# Nanobody mutations against a bacterial anti-sigma factor antagonist

The target is a bacterial anti-sigma factor antagonist.

Target sequence: MTISTKISNDGKELTIKVEGRFDFNAHREFRAAYEQAKSNSTKFVVDMAETDYMDSSALGMLLLLREKVGGDNANISIVKCKPEIRQIFDISNFKHMFHIE

Starting nanobody, numbered sequentially: DVQLVESGGGLVQPGGSLRLSCAASGDISNALFMGWYRQAPGKQRELVATILSSGSTFYADSVKGRFTISRDNAKNTVYLQMNSLRPEDTAVYYCNAFFEYSEDDAGDYWGQGTLVTVSS

All structures and effects described here are model predictions, untested by experiment.

## F33L and S54H

Against the starting design, the first parent, F33L with S54H is predicted to impair binding severely. In the parent, F33 of CDR1 lies against target S57, G60 and L64, while S54 of CDR2 only grazes target E67. Leucine may cover the flat patch at G60 less well than a ring does, but the mutant has no reliable pose to confirm this.

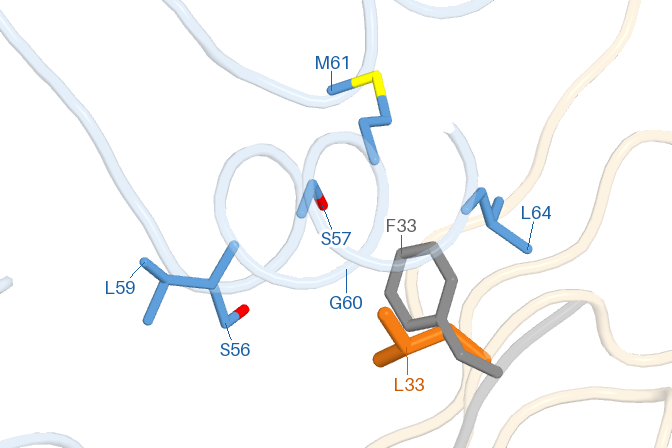
F33L laid onto the parent's pose near target S57, G60 and L64, with the old side chain gray, the new one orange and target residues blue. The close-ups each come from a single predicted structure, whose polar contacts are dashed; the text follows the consensus of the predictions, so the two can differ.

## L52G, S56D, E103T and D104N

The mutant carrying L52G, S56D, E103T and D104N underperforms badly in silico and cannot be placed with confidence. Glycine removes the CDR2 side chain that touches target L63, L64 and E67, and aspartate puts a negative charge where binder S56 hydrogen-bonds to E67. In CDR3, E103 makes little contact, but D104 forms a salt bridge with target R28 that asparagine cannot. Any of these changes could contribute.

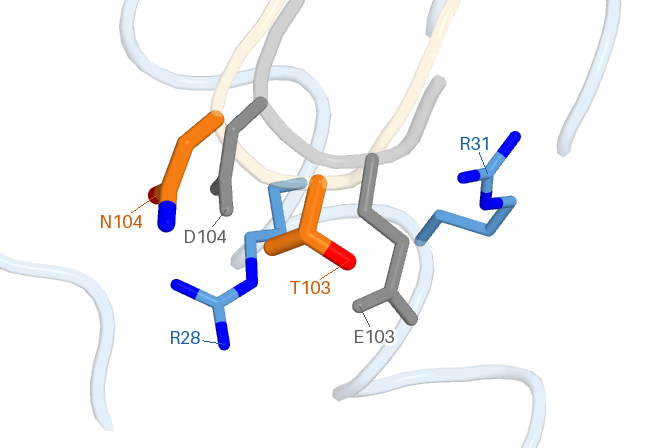
E103T and D104N laid onto the parent's pose beside target R28 and R31.

## F99Y, D104G and D108E

Together, the CDR3 mutations F99Y, D104G and D108E are predicted to improve binding, and this mutant becomes the parent. D108 touches target F24 and hydrogen-bonds to S57. The longer E108 gives up F24 but bonds to target S56 and to both the side chain and backbone of S57, while remaining near the like-charged D55.

Binder F98 also gains target M61. These contacts may outweigh the R28 salt bridge lost with G104. Position 99 has no steady contact before or after.

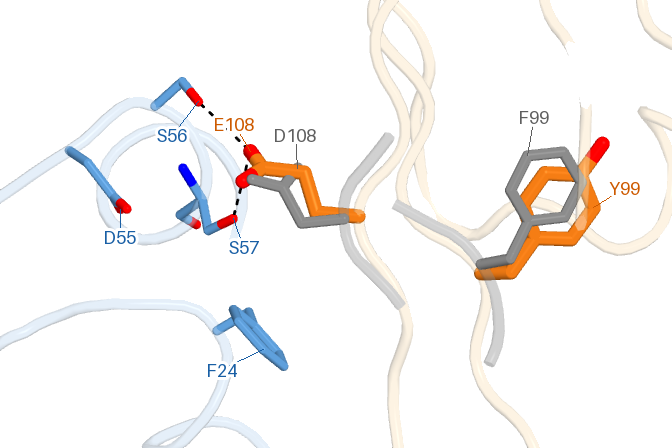
D108E and F99Y, shown with target F24, D55, S56 and S57.

## F33I, T50F, F58V and E100Q

Combining F33I, T50F, F58V and E100Q leaves predicted binding about the same, and the parent is kept. The nanobody adopts a different pose. I33 meets target S56, L59 and G60, F50 moves from L63 to S56 and L59, and V58 trades L63 and M97 for I91 and S92. Q100 rests on target L64, abandoning the bonds of E100 to H27 and R31. With the pose changed, the tie says little about what the original arrangement tolerates.

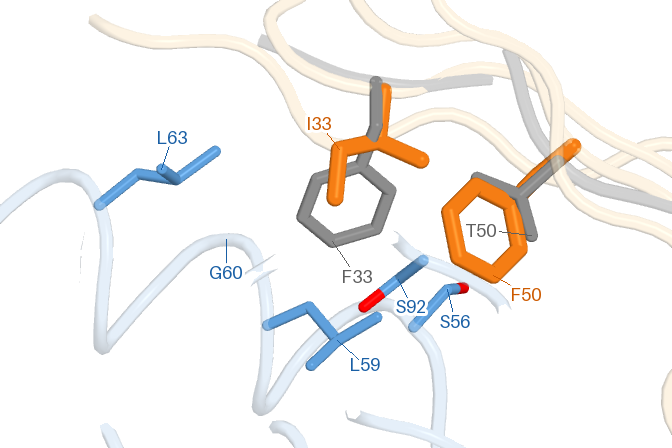
F33I and T50F near target S56, L59, G60, L63 and S92, with the parent laid onto the new pose.

## S56Y, G104L and E108L

A large loss in predicted binding follows S56Y, G104L and E108L. Binder Y56 hydrogen-bonds to target R66 in place of E67, and L104 leans on R28. L108 still touches target S57, but its hydrocarbon side chain cannot keep the glutamate's bonds to the serines, and F98 loses M61. Relieving the like-charge pairing with target D55 evidently does not make up for the rest.

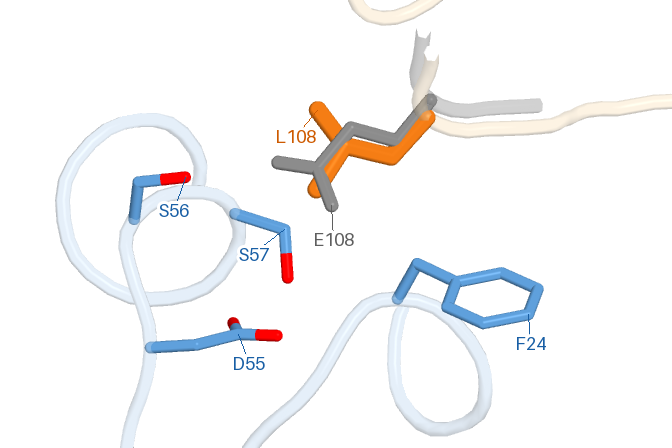
E108L beside target F24, D55, S56 and S57.

## F33M and A106L

With F33M and A106L, the mutant underperforms the parent in silico. M33 keeps target G60 and L64 but exchanges S57 for L63. L106 extends the alanine's contact with target H27 to F24 and R31, while F98 gains G60 and E108 gains F24.

Meanwhile, L52 loses target L64, F98 loses H27, and binder S56 no longer bonds to E67. The new contacts seem to come at the expense of more useful ones.

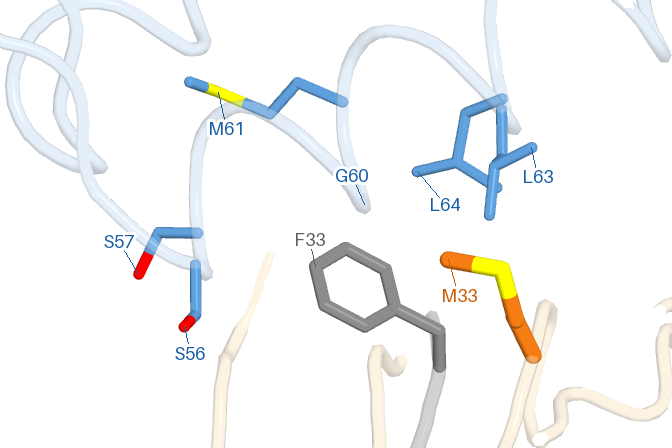
F33M among target S56, S57, G60, M61, L63 and L64.

## L32M, F33V and T50L

L32M, F33V and T50L together are predicted to impair binding sharply. M32 preserves the contact with target L64, but the short V33 reaches only G60, and L50 merely brushes L63, which threonine contacts well. A106 gains target F24, but L52 loses L64, F98 loses M61, and the backbone of E103 loses its bond to R28. Keeping a position hydrophobic appears insufficient when the shape changes.

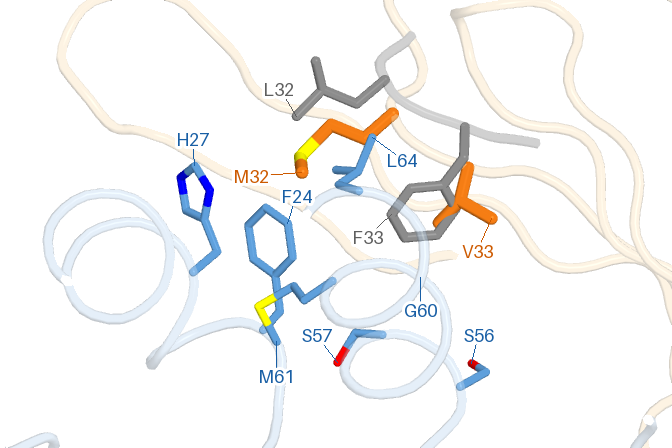
F33V and L32M near target F24, H27, S57, G60 and L64.

## E100N, A106K and E108N

The CDR3 set E100N, A106K and E108N falls far below the parent in silico, yielding no trustworthy pose. In the parent, E100 bonds to target H27 and pairs with R31, A106 touches H27, and E108 bonds to S56 and S57. Asparagine is shorter than glutamate and uncharged, and lysine brings positive charge toward an arginine-rich patch. Both reach and charge plausibly suffer.

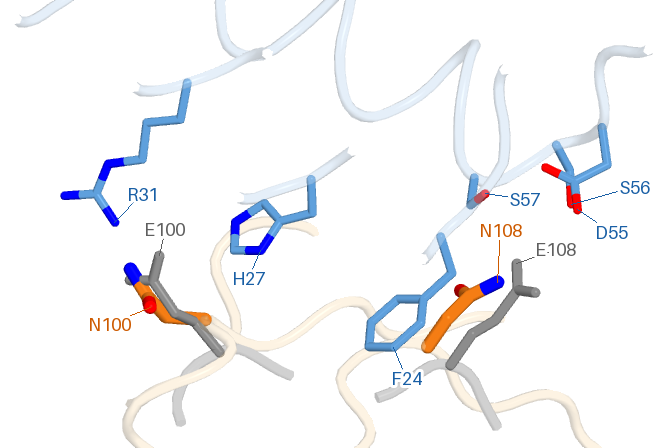
E108N and E100N with target F24, H27, R31, D55, S56 and S57.

## F58L, A106S and E108D

Predicted binding is greatly impaired by F58L, A106S and E108D. L58 keeps target L63 and M97 and adds F94, while S106 stays against H27 and bonds to the backbone of F24. D108 regains F24 but makes no bond to the target serines and is still near D55. Binder D61 also loses its bond to target H96, and F98 loses M61. The result fits a preference for glutamate's reach at 108, without isolating it.

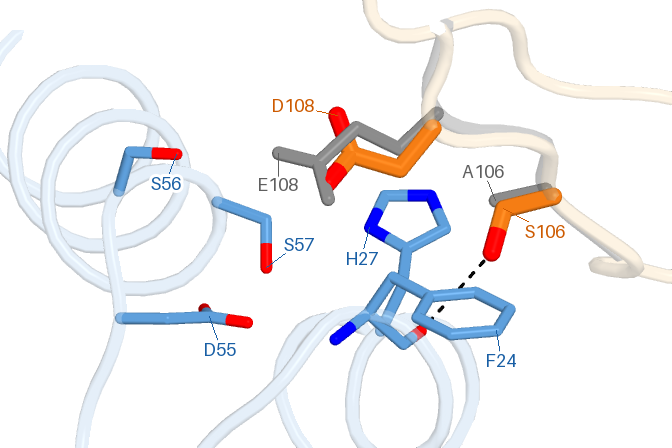
E108D and A106S beside target F24, H27, D55, S56 and S57.

## S53K and S102D

The pair S53K and S102D outperforms the parent in silico and is carried forward. Neither position, in CDR2 and CDR3 respectively, touches the target steadily before or after, so contacts do not explain the gain. Longer-range attraction is possible, since CDR2 faces the acidic target E67 and CDR3 faces the basic R28 and R31.

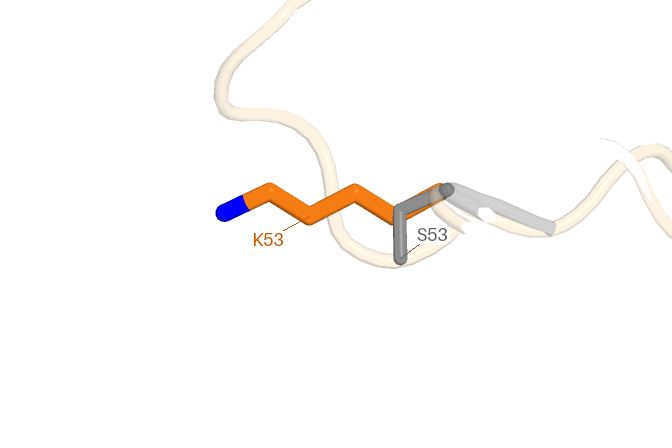
S53K, with no target residue close enough to be drawn.

## F33I, L52N, S56D and Y59R

Introducing F33I, L52N, S56D and Y59R is predicted to impair binding heavily, and the pose changes. I33 touches only target L59, and the polar N52 skims L63 and M97 instead of lying against L63, L64 and E67. Binder D56 leaves E67 to bond with target N93, while R59 loses the backbone bond of Y59 to N93 and hardly reaches I91. The likely cost is poorer cover of the target's leucines.

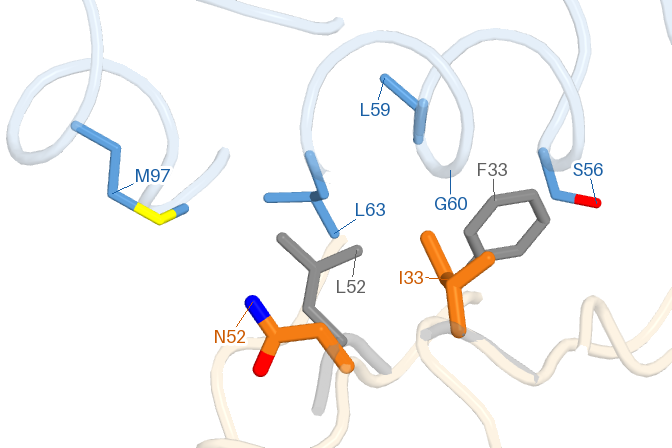
F33I and L52N near target L59, G60, L63 and M97, with the parent laid onto the new pose.

## F58L, F98L and G104D

The F58L, F98L and G104D mutant underperforms by a wide margin in silico. F98 spans target F24, H27, S57 and M61, whereas L98 keeps only F24. L58 holds target L63 but loses M97.

Restoring D104 brings no steady contact, and the D105 salt bridge to target R28 and the A106 contact with H27 both disappear. Framework Q44 and D61 gain contacts with target I91 and H96, apparently too little to replace the aromatic rings.

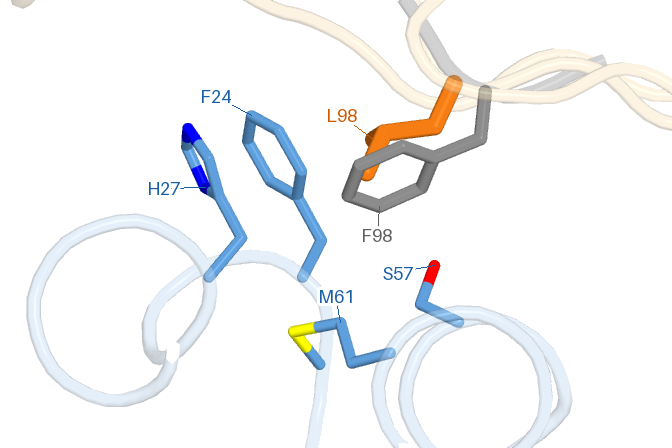
F98L among target F24, H27, S57 and M61.

## L32I, S54T, E103Y and D105Y

L32I, S54T, E103Y and D105Y are predicted to impair binding severely, leaving the pose uncertain. In the parent, L32 touches target L64, S54 bonds to E67, and target R28 engages both the E103 backbone and the D105 side chain. The tyrosines remove negative charge near that arginine, a plausible cause, although the new branching at 32 and 54 may also matter.

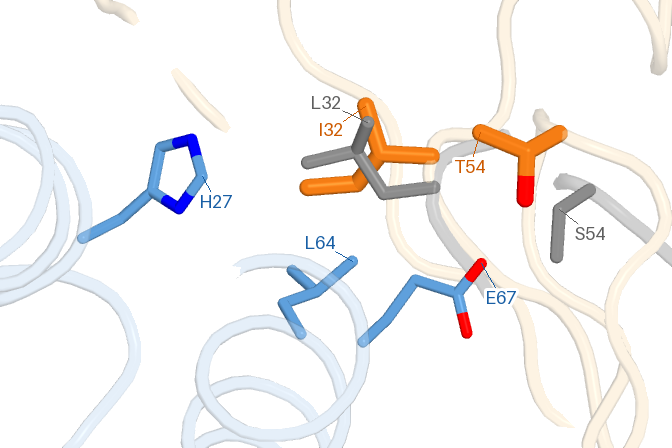
L32I and S54T with target H27, L64 and E67.

## F33Y and G104N

Making F33Y and G104N puts the mutant far behind the parent in silico. Y33 retains target G60 and L64 but loses S57, suggesting that its hydroxyl is awkward here. N104 hydrogen-bonds to target R28 and E103 settles against it, yet the D105 salt bridge disappears, as does the F98 contact with M61. Trading a charged pair for a neutral bond may be part of the cost.

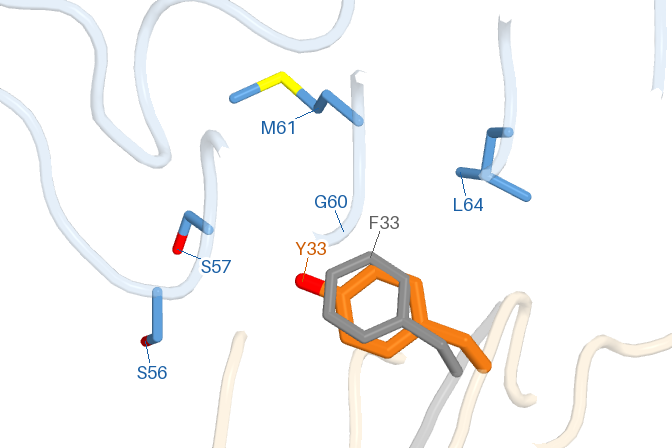
F33Y near target S56, S57, G60, M61 and L64.

## F33L, T50Y and S54R

With F33L, T50Y and S54R, predicted binding is much impaired. R54 turns the serine's hydrogen bond with target E67 into a salt bridge, but L33 only brushes G60 and L63, and Y50 shifts from L63 to L59. L52 loses target L64 and E67, and binder S56 loses its E67 bond. A salt bridge seems poor compensation for loosening the surrounding hydrophobic contacts.

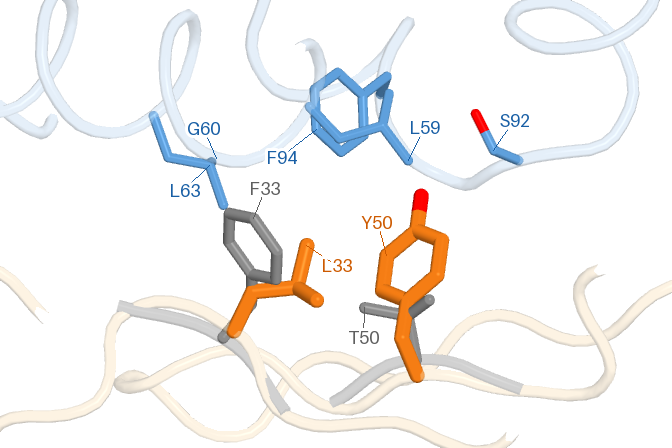
F33L and T50Y near target L59, G60, L63, S92 and F94, with the parent laid onto the mutant's pose.

## Y101D, E103D, A106G and G107S

The CDR3 mutations Y101D, E103D, A106G and G107S are predicted to improve binding, making this mutant the new parent. Position 101 has no steady contact either way, and D103 keeps the backbone bond to target R28. G106 eases away from target H27, and both it and S107 lightly touch F24. Framework D61 gains a hydrogen bond to target N93.

These modest changes explain little. A more acidic loop near the target's arginines, or a more comfortable backbone, may help.

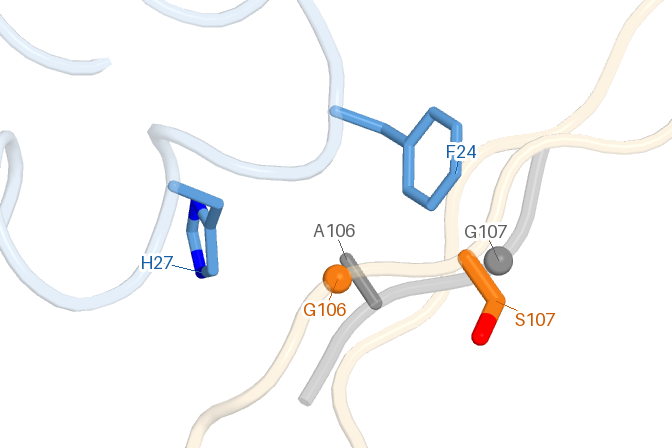
A106G and G107S beside target F24 and H27.

## F33W and G106A

F33W with G106A underperforms in silico. W33 keeps the phenylalanine's contacts with target S57, G60 and L64 and adds M61, and A106 sits more firmly on F24 and H27 than glycine does. However, E108 loses its bond to the backbone of target S57. The extra bulk may nudge CDR3 out of position, though which mutation is responsible is unclear.

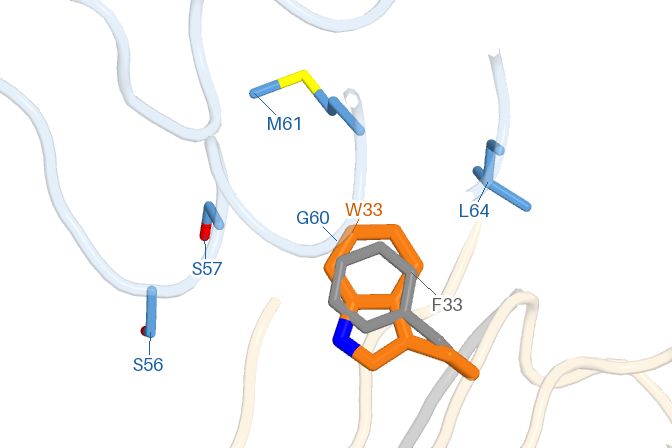
F33W among target S56, S57, G60, M61 and L64.

## L52I and F58S

In CDR2, L52I and F58S are predicted to impair binding drastically, and no dependable pose emerges. The parent's L52 and F58 share target L63, with L52 also reaching L64 and E67, and F58 reaching M97. Serine probably leaves much of this hydrophobic surface uncovered. The effect of isoleucine's different branching cannot be separated from that.

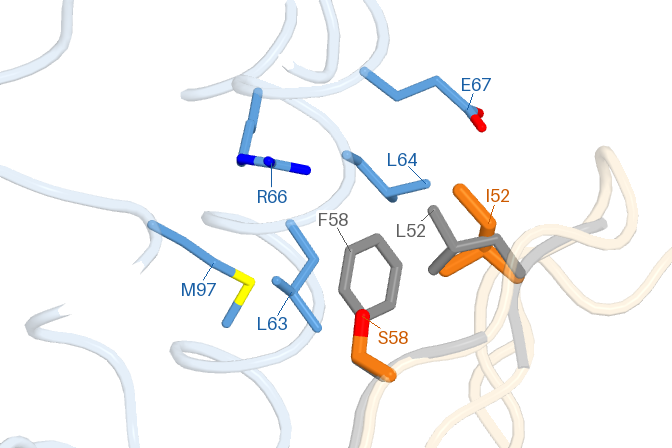
F58S and L52I laid onto the parent's pose near target L63, L64, R66, E67 and M97.

## Y59F and G104P

The Y59F and G104P mutant underperforms greatly in silico. F59 loses the tyrosine's faint contact with target N93, and P104 meets N25, where glycine hovers near H27, R28 and R31. L32 moves from target L64 to F24, F33 gains F24 and M61, and framework L47 and D61 lose the contact with S92 and the bond to N93. Proline's rigid backbone may reshape CDR3 and displace the rest of the interface.

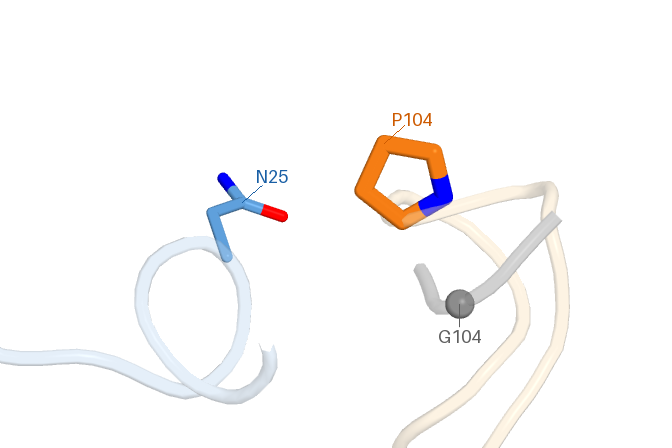
G104P beside target N25, with the parent laid onto the mutant's pose.

## The resulting design

The best design carries S53K, F99Y, Y101D, S102D, E103D, D104G, A106G, G107S and D108E. It far outperforms the starting nanobody in silico, and its predicted interface is confident.

Final sequence: DVQLVESGGGLVQPGGSLRLSCAASGDISNALFMGWYRQAPGKQRELVATILKSGSTFYADSVKGRFTISRDNAKNTVYLQMNSLRPEDTAVYYCNAFYEDDDGDGSEYWGQGTLVTVSS

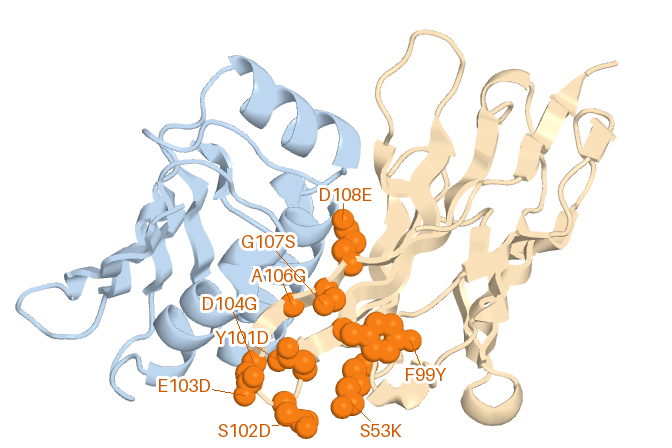
The whole final complex, with the target pale blue, the binder pale orange and side chains that differ from the start as orange spheres.

## What this target wants from a binder

Every mutant combines mutations, so preferences at single positions are inferences.

The predictions favor well-fitted hydrophobic cover of the target's helical face. Binder F33 lies over S57, G60 and L64, and F98 over F24, H27 and S57. L32, T50, L52 and F58 cover L63, L64 and M97 between them. Phenylalanine looks best at 33, 58 and 98, and leucine at 32 and 52. No mutant replacing any of these outperforms its parent, and the only tie uses another pose.

Around this core, the predictions favor serines at binder 54 and 56 to bond with target E67, and glutamate at 108 to reach target S56 and S57, despite nearby D55. An acidic CDR3 suits the basic patch, with E100 engaging target H27 and R31, and D105 and the D103 backbone engaging R28. Glycines at 104 and 106 accompany predicted gains, as do K53, D101 and D102, which make no steady contact. The framework contributes too, with Y37 and W110 against target S56, L47 against S92, and D61 bonding to N93 and H96.

The predictions argue against shrinking or enlarging F33, making 52 or 58 polar, shortening E108 or making it hydrophobic, stripping negative charge from 100 or 105, and putting bulk or proline at 104. An added contact is no guarantee of better predicted binding, since several mutants gain one while losing established contacts elsewhere.